A phenylalanine on one helix of the target, a bacterial DUF6017 domain-containing protein, offers its aromatic ring to a 65-residue helical minibinder. All structures here are computed, and whether a change raises or lowers binding is a prediction that no experiment has checked.

Target: MPFAHGEAATPPERKRTEAKSNSAVEIYREIIKDNIEYDHLIQNCKIDKDRLDEIVDLMLETVCTARKTIRIAGDDYPAELVKSKFLKLNSSHIEFVLDCMRENTTKVRNIKQYLKAVLFNAPSTIDSYYTALVNHDLYGGE

Starting binder: QTEHELLLIVPENPYAVIVRRGKRQGVSEEVVVAAVELNLAGYPQFSEQEKREFVAAVRKKYRSQ

In silico complex, binder last:
């Protein structure tokens, strides 16, 4: 069997190189950390590292799931859609989610469901805020 | 009802963050409300009455700071 170490291989017939490899999980962890600028975020003394690591672990768990659907805020979404959205999250989105965790005065019984919902919606919420600011600056508000 | 309440925290909790950011950046109540109303348009599952209640809570939060 000649394929012990084929680095240039395109693997269309080798779907068995799946979830048993820890290297795939660690690759996604590095992708997530790069996308959110983890090393830069932890240099900020206002960032709670334990909460940031909780977010990263949840994102990683979600991106690496074998499930076909993921439940967000009471609705089921195709897993590939949720994974794509989580892989596009950046440092501004994560700072917003950390702010949500700090601002939340209600006890959260299911932290994973809460975080998935806030992460999933963070880009649209932030976009709405800055869209309203731009509209006001350009047209004097409504 | 509790499971729905946890899942529905998302709109109110992020909106509280929007209020706090707006206040710190000198953004008026009406612009903060406009941001929330724009975001609520993405939630067709909420009735117009529920959306008005979210906005009322946003105004109350803004004024309390």
């Amino acid at each position: 069997m000649p394929f012990a170490h084929g680095e240039a291989a395109t693997p269309p017939e080798r779907k068995r190189t799946e979830a048993k490899s820890n290297s795939a999980v660690e690759i996604y962890r590095e992708i997530i950390k790069d996308n959110i600028e983890y090393d830069h975020l932890i240099q900020n003394c206002k960032i709670d590292k334990d909460r940031l690591d909780e977010i990263v672990d949840l994102m990683l768990e979600t991106v690496c799931t074998a499930r076909k659907t993921i439940r967000i805020a009471g609705d089921d979404y195709p897993a590939e859609l949720v994974k794509s959205k989580f892989l596009k999250l950046n440092s501004s989105h994560i700072e917003f989610v950390l702010d949500c965790m700090r601002e939340n005065t209600t006890k959260v019984r299911n932290i994973k469901q809460y975080l998935k919902a806030v992460l999933f919606n963070a880009p649209s919420t932030i976009d709405s805020y800055y869209t309203a600011l731009v509209n006001h600056d350009l047209y004097g508000g409504e | 009802q509790t499971e729905h309440e946890l899942l529905l925290i998302v709109p109110e909790n992020p909106y509280a963050v929007i209020v706090r950011r707006g206040k710190r950046q000198g953004v008026s109540e009406e612009v903060v409300v406009a941001a929330v109303e724009l975001n609520l348009a993405g939630y067709p599952q909420f009735s117009e009455q529920e959306k008005r209640e979210f906005v009322a809570a946003v105004r109350k939060k803004y004024r309390s700071q």

That phenylalanine is F96. Residues numbered above 65 belong to the target, and the rest to the binder. Each mutant is compared with the template, the best design so far.

Q: What happens with G22->V in helix 1 and A35->V in helix 2?

A: The pair is expected to hurt badly, and no reliable pose emerges. A35 rested against the target's Y129, which G22 only grazed. Branched valines may crowd that ring, though neither is tested alone.

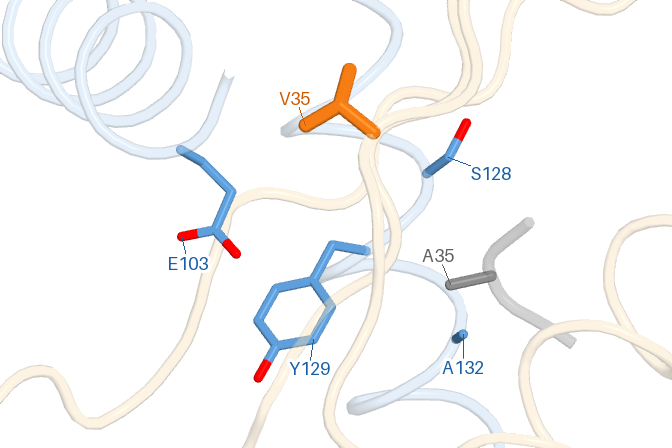
A35->V laid onto the earlier pose near E103, S128, Y129 and A132, with the old side chain gray, the new one orange and target residues blue. Dashes in these pictures mark polar contacts in a single prediction; the text follows the consensus of the predictions, so the two can differ.

Q: How do L7->A, G22->H and Q25->F fare in helix 1?

A: They are expected to hurt severely, leaving the binder's placement uncertain. L7 touched A73, and Q25 hydrogen-bonded to Y129. Phenylalanine cannot make that bond, and histidine adds bulk near the same tyrosine.

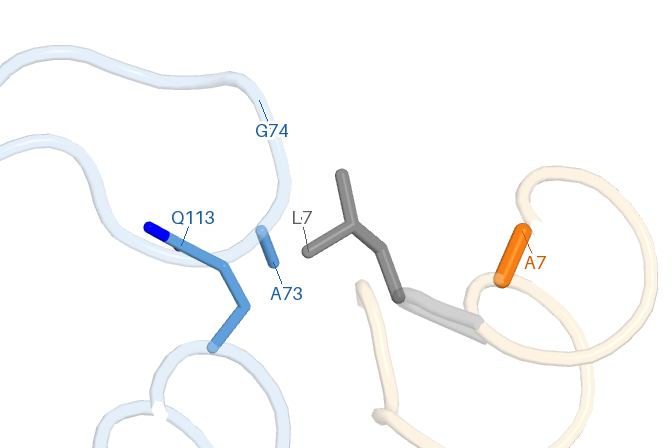
L7->A beside the target's A73, G74 and Q113.

Q: What about V10->S with N13->F, also in helix 1?

A: Expect them to hurt greatly. V10 lay against A117, while N13 hydrogen-bonded to Y114 and the C100 backbone. Neither replacement keeps a steady contact. The binder shifts, bringing P11 onto Y114, A117 and V118, while L38 and N39 lose their hold on S128.

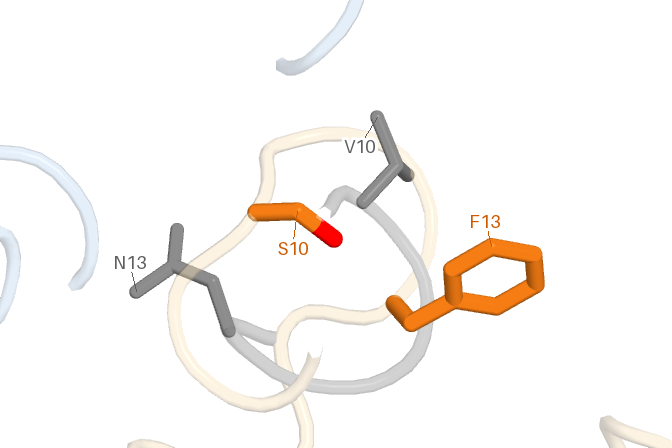
N13->F and V10->S, with the old binder laid onto the new pose and no target residue close enough to draw.

Q: What follows from N13->D and A16->R in helix 1?

A: These are expected to help, and the mutant becomes the template. D13 keeps the hydrogen bond to Y114 and trades the C100 backbone bond for one to N104. R16 lies against E103, as alanine did, and also hydrogen-bonds to T105. Elsewhere, R21 reaches F96 and N39 bonds to T125, although K61 loses its salt bridge to E103. Both new side chains plausibly suit this polar patch.

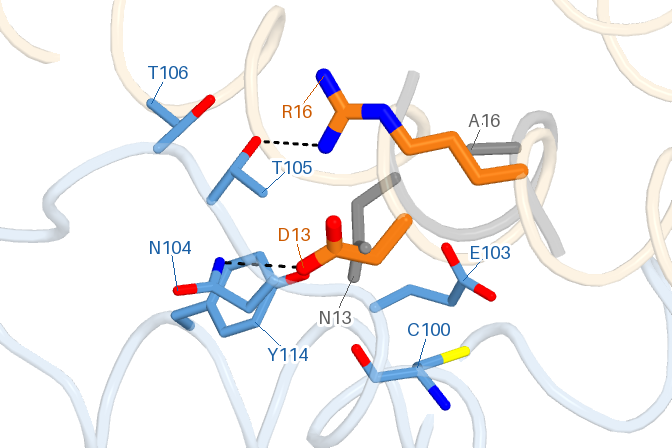
N13->D and A16->R among the target's C100, E103, N104, T105, T106 and Y114.

Q: How does the template take R24->A in helix 1 and L38->I in helix 2?

A: This mutant is expected to hurt binding sharply and has no dependable pose. R24 had no steady target contact, and L38, which sat against T131 and A132, stays hydrophobic. The contacts do not explain the loss.

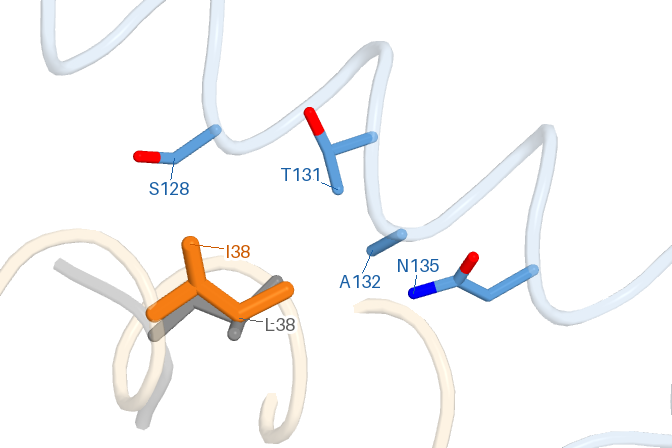
L38->I near the target's S128, T131, A132 and N135.

Q: What do E12->N, R16->T and I18->H do to helix 1?

A: Together they are expected to hurt badly, and the pose becomes uncertain. E12 and R16 hydrogen-bonded to T106 and T105, which shorter side chains may not reach. Polar histidine may also fit poorly where I18 nestled among F96, T125 and Y129.

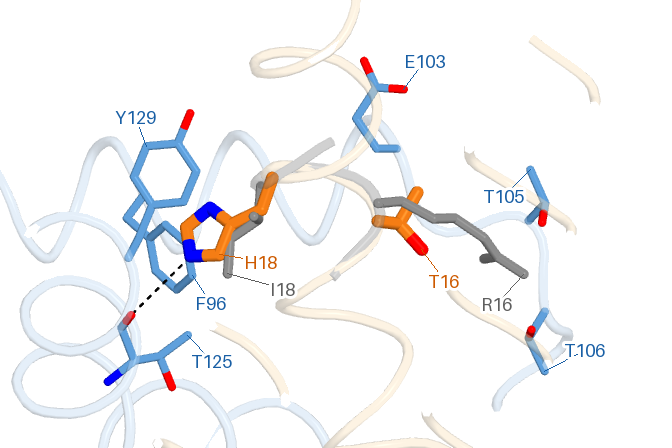
I18->H and R16->T with the target's F96, E103, T105, T106, T125 and Y129.

Q: And E3->N and L7->F in helix 1, with L38->V in helix 2?

A: They are expected to hurt considerably, with no trustworthy pose. Neutral asparagine cannot reproduce the salt bridge from E3 to R71. Phenylalanine adds bulk where L7 skimmed A73, and valine offers T131 and A132 less surface. Any of these could contribute.

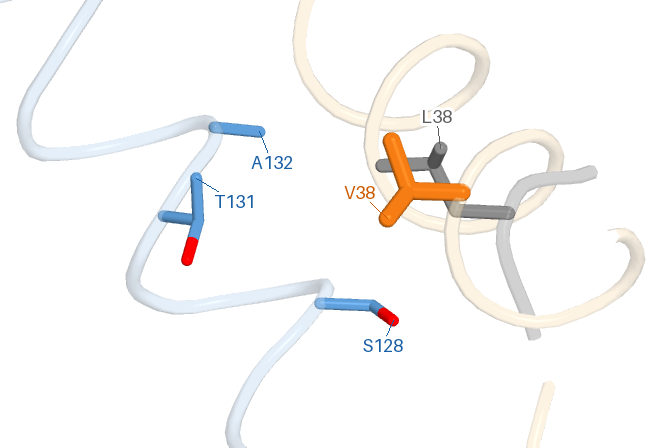
L38->V facing the target's S128, T131 and A132.

Q: What comes of pairing R16->A with L38->I?

A: The combination is expected to hurt a great deal. A16 loses the T105 hydrogen bond and hardly reaches E103, while the distant E3–R71 salt bridge disappears. I38 adds S128 to its contacts with T131 and A132, but this apparently does not compensate.

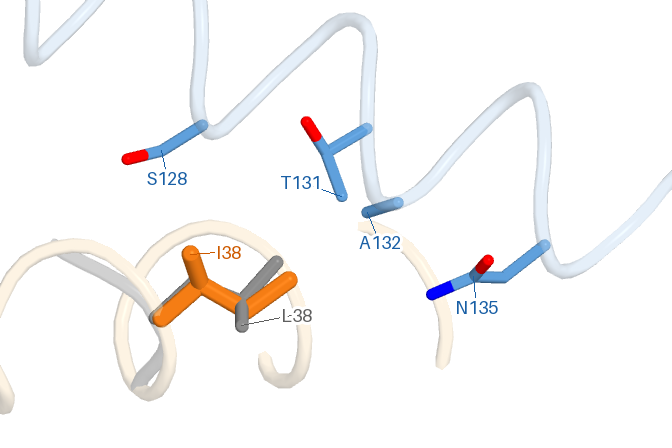
L38->I against the target's S128, T131, A132 and N135.

Q: What if P14->A, in helix 1, joins R16->A and L38->I?

A: This set is expected to help, and it becomes the template. A14 keeps proline's contact with F96 but leaves C100. A16 rests on E103, and I38 covers S128, T131 and A132. At the binder's tip, Q1 now engages V108 and the R109 backbone, and E3 packs against R71, although Y43 loses its hydrogen bond to N121.

Only P14->A separates this mutant from the previous one, so it makes the difference in this setting. Proline lacks the backbone NH that a helix uses for hydrogen bonding, and alanine probably lets helix 1 lie better along the target.

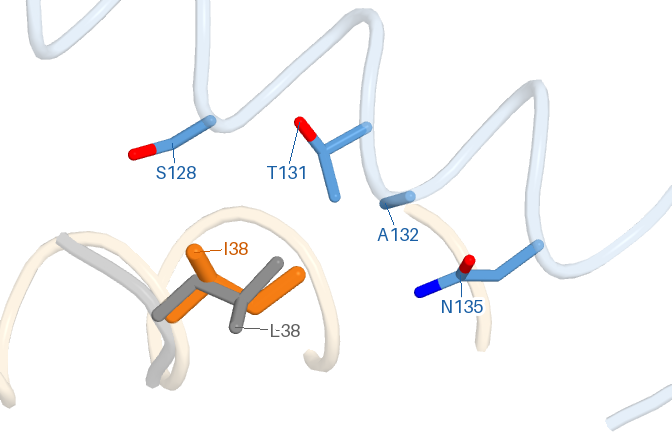
L38->I alongside the target's S128, T131, A132 and N135.

Q: What is the effect of E12->Q, I18->L and I38->R?

A: Predicted binding stays about level, and the template stands. Q12 preserves the T106 hydrogen bond. L18 keeps T125 and Y129 but loses F96, while R38 keeps S128 and T131 but loses A132, its long stem perhaps standing in for isoleucine. K61 regains its salt bridge to E103.

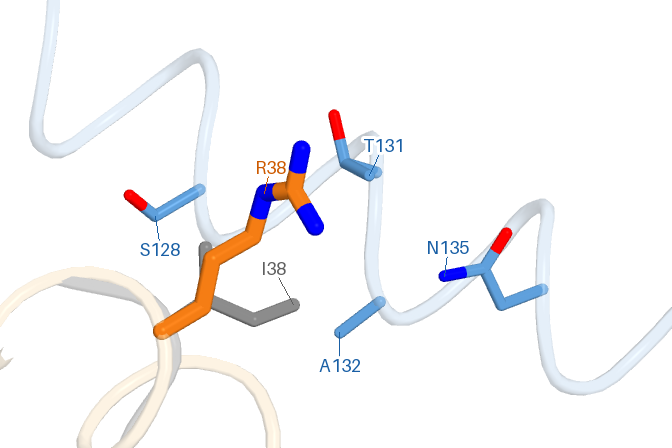
I38->R near the target's S128, T131, A132 and N135.

Q: How about R20->H in helix 1 with Q45->M in a loop?

A: Little change is expected, so neither is kept. H20 gives up arginine's salt bridge and only brushes E103, suggesting that this bridge is dispensable. Position 45 scarcely meets D75 with either side chain.

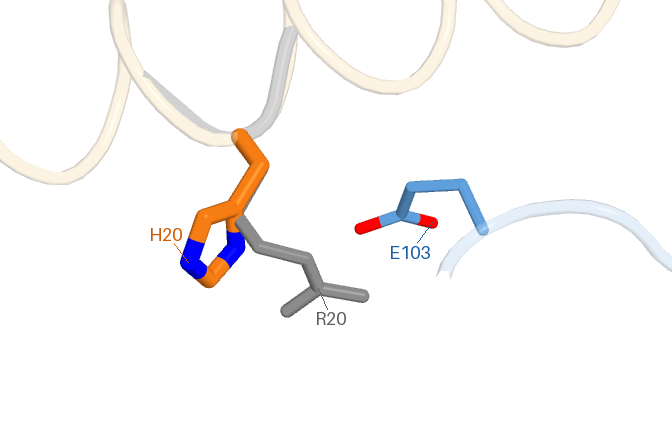
R20->H next to the target's E103.

Q: What happens when I9->D and R20->H in helix 1 accompany N39->Y in helix 2?

A: The mutant is expected to hurt binding heavily. I9 packed against T106 and Y114, whereas charged D9 just skims Q113 and Y114. Y39 lies against N121 and T125 without asparagine's hydrogen bonds to T125 and S128. The Q1 contacts with V108 and R109 and the E12–T106 bond also go. H20, here hydrogen-bonded to E103, was tolerated before, so suspicion falls on the other substitutions.

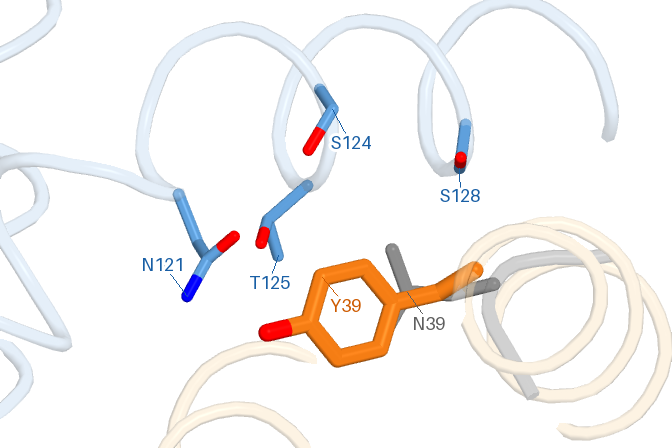
N39->Y among the target's N121, S124, T125 and S128.

Q: What results from A14->P in helix 1 and E30->D in helix 2?

A: They are expected to hurt substantially. Proline regains C100 alongside F96, yet Q1 lets go of V108 and R109. Position 30 has no steady target contact either way, so the likelier cause is proline disturbing the helix.

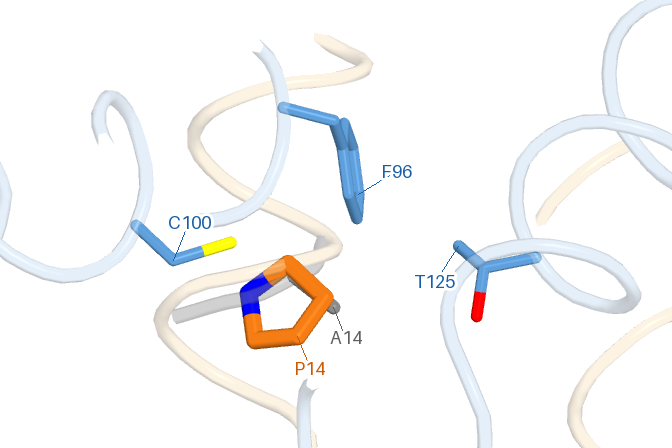
A14->P beside the target's F96, C100 and T125.

Q: How does helix 1 respond to E3->G, A16->V and Q25->F?

A: These are expected to hurt markedly. Glycine forfeits the R71 salt bridge, and F25 loses glutamine's bond to Y129 without finding another partner. V16 still meets E103 and L7 settles on A73, but the E12–T106 and N39–S128 hydrogen bonds vanish. The loss may be spread across these polar contacts.

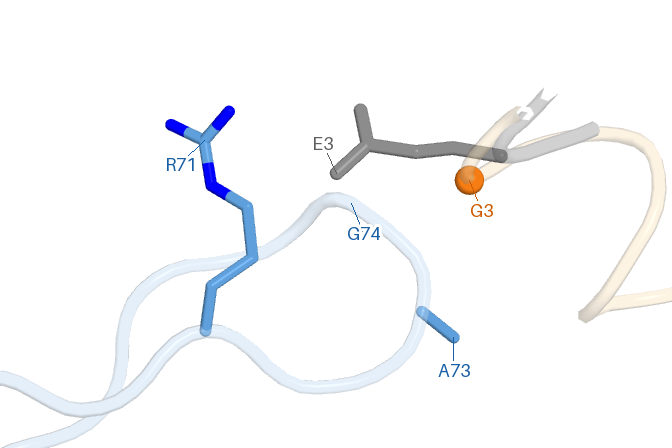
E3->G near the target's R71, A73 and G74.

Q: What do E12->V and A16->K bring to the same helix?

A: Expect this pair to hurt strongly. K16 adds hydrogen bonds to T105 and the E103 backbone, but nonpolar V12 loses T106. A14 also leaves F96, and N39 loses its bond to S128. The local gain seems outweighed by a poorer fit elsewhere.

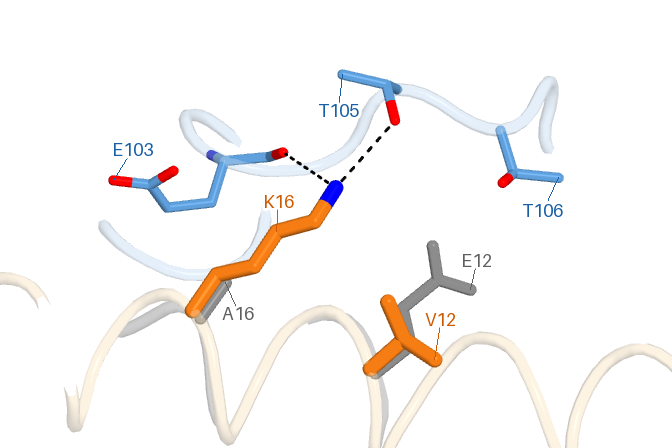
A16->K and E12->V with the target's E103, T105 and T106.

Q: What about E12->K in helix 1 with Q45->D in the loop?

A: The expected effect is roughly neutral, and the template stays. K12 still hydrogen-bonds to T106 despite the reversed charge, so reach and polarity seem to matter more there. D45 loses only a glancing contact with D75, and K61 again pairs with E103.

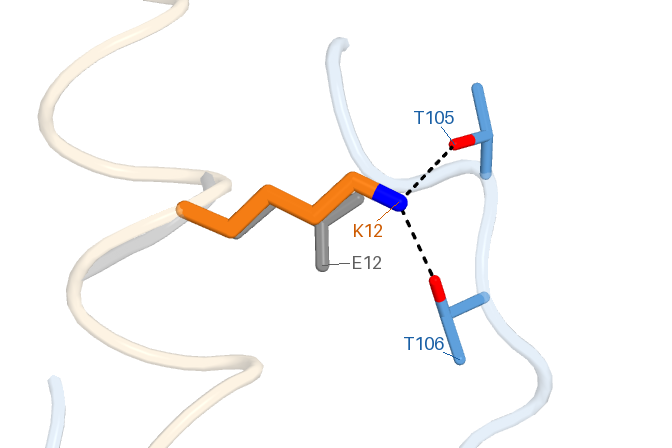
E12->K beside the target's T105 and T106.

The best design is the ninth mutant, which has a confidently modelled interface and is predicted to bind far better than the start. It carries N13->D, P14->A and L38->I, with position 16 back at alanine.

Final binder: QTEHELLLIVPEDAYAVIVRRGKRQGVSEEVVVAAVEINLAGYPQFSEQEKREFVAAVRKKYRSQ

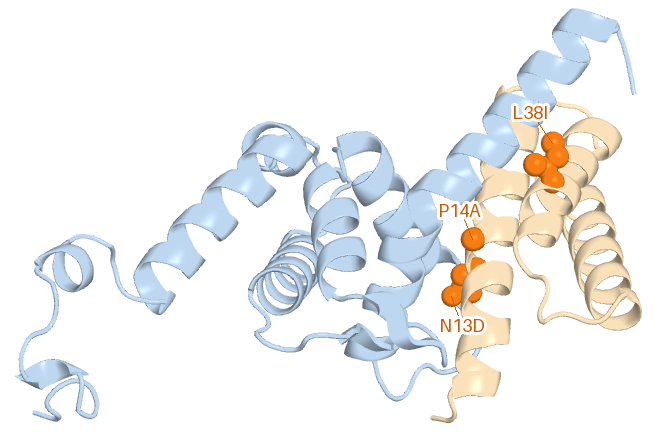
The final complex, with the target pale blue, the binder pale orange and side chains that differ from the start as orange spheres.

For this target, the predictions favor a proline-free helix 1 with alanine at 14 and a hydrophobic face: L6, I9 and V10 against the target's Y114, and V17 and I18 around F96. Helix 2 continues that surface, with V31 on L133, a small A35 on Y129 and I38 on T131 and A132.

Around this core, they favor aspartate at 13 for N104 and Y114, and a long polar side chain at 12 for T106. They also retain E3 for R71, R21 for D99, Q25 for Y129 and N39 for T125 and S128. Positions 20 and 45 look tolerant, and 38 accepts arginine. Judging from combined substitutions, the changes to avoid are aromatics at 13, 25 or 39, extra bulk at 22 or 35, polar groups at 9 or 10, and loss of the negative charge at 3.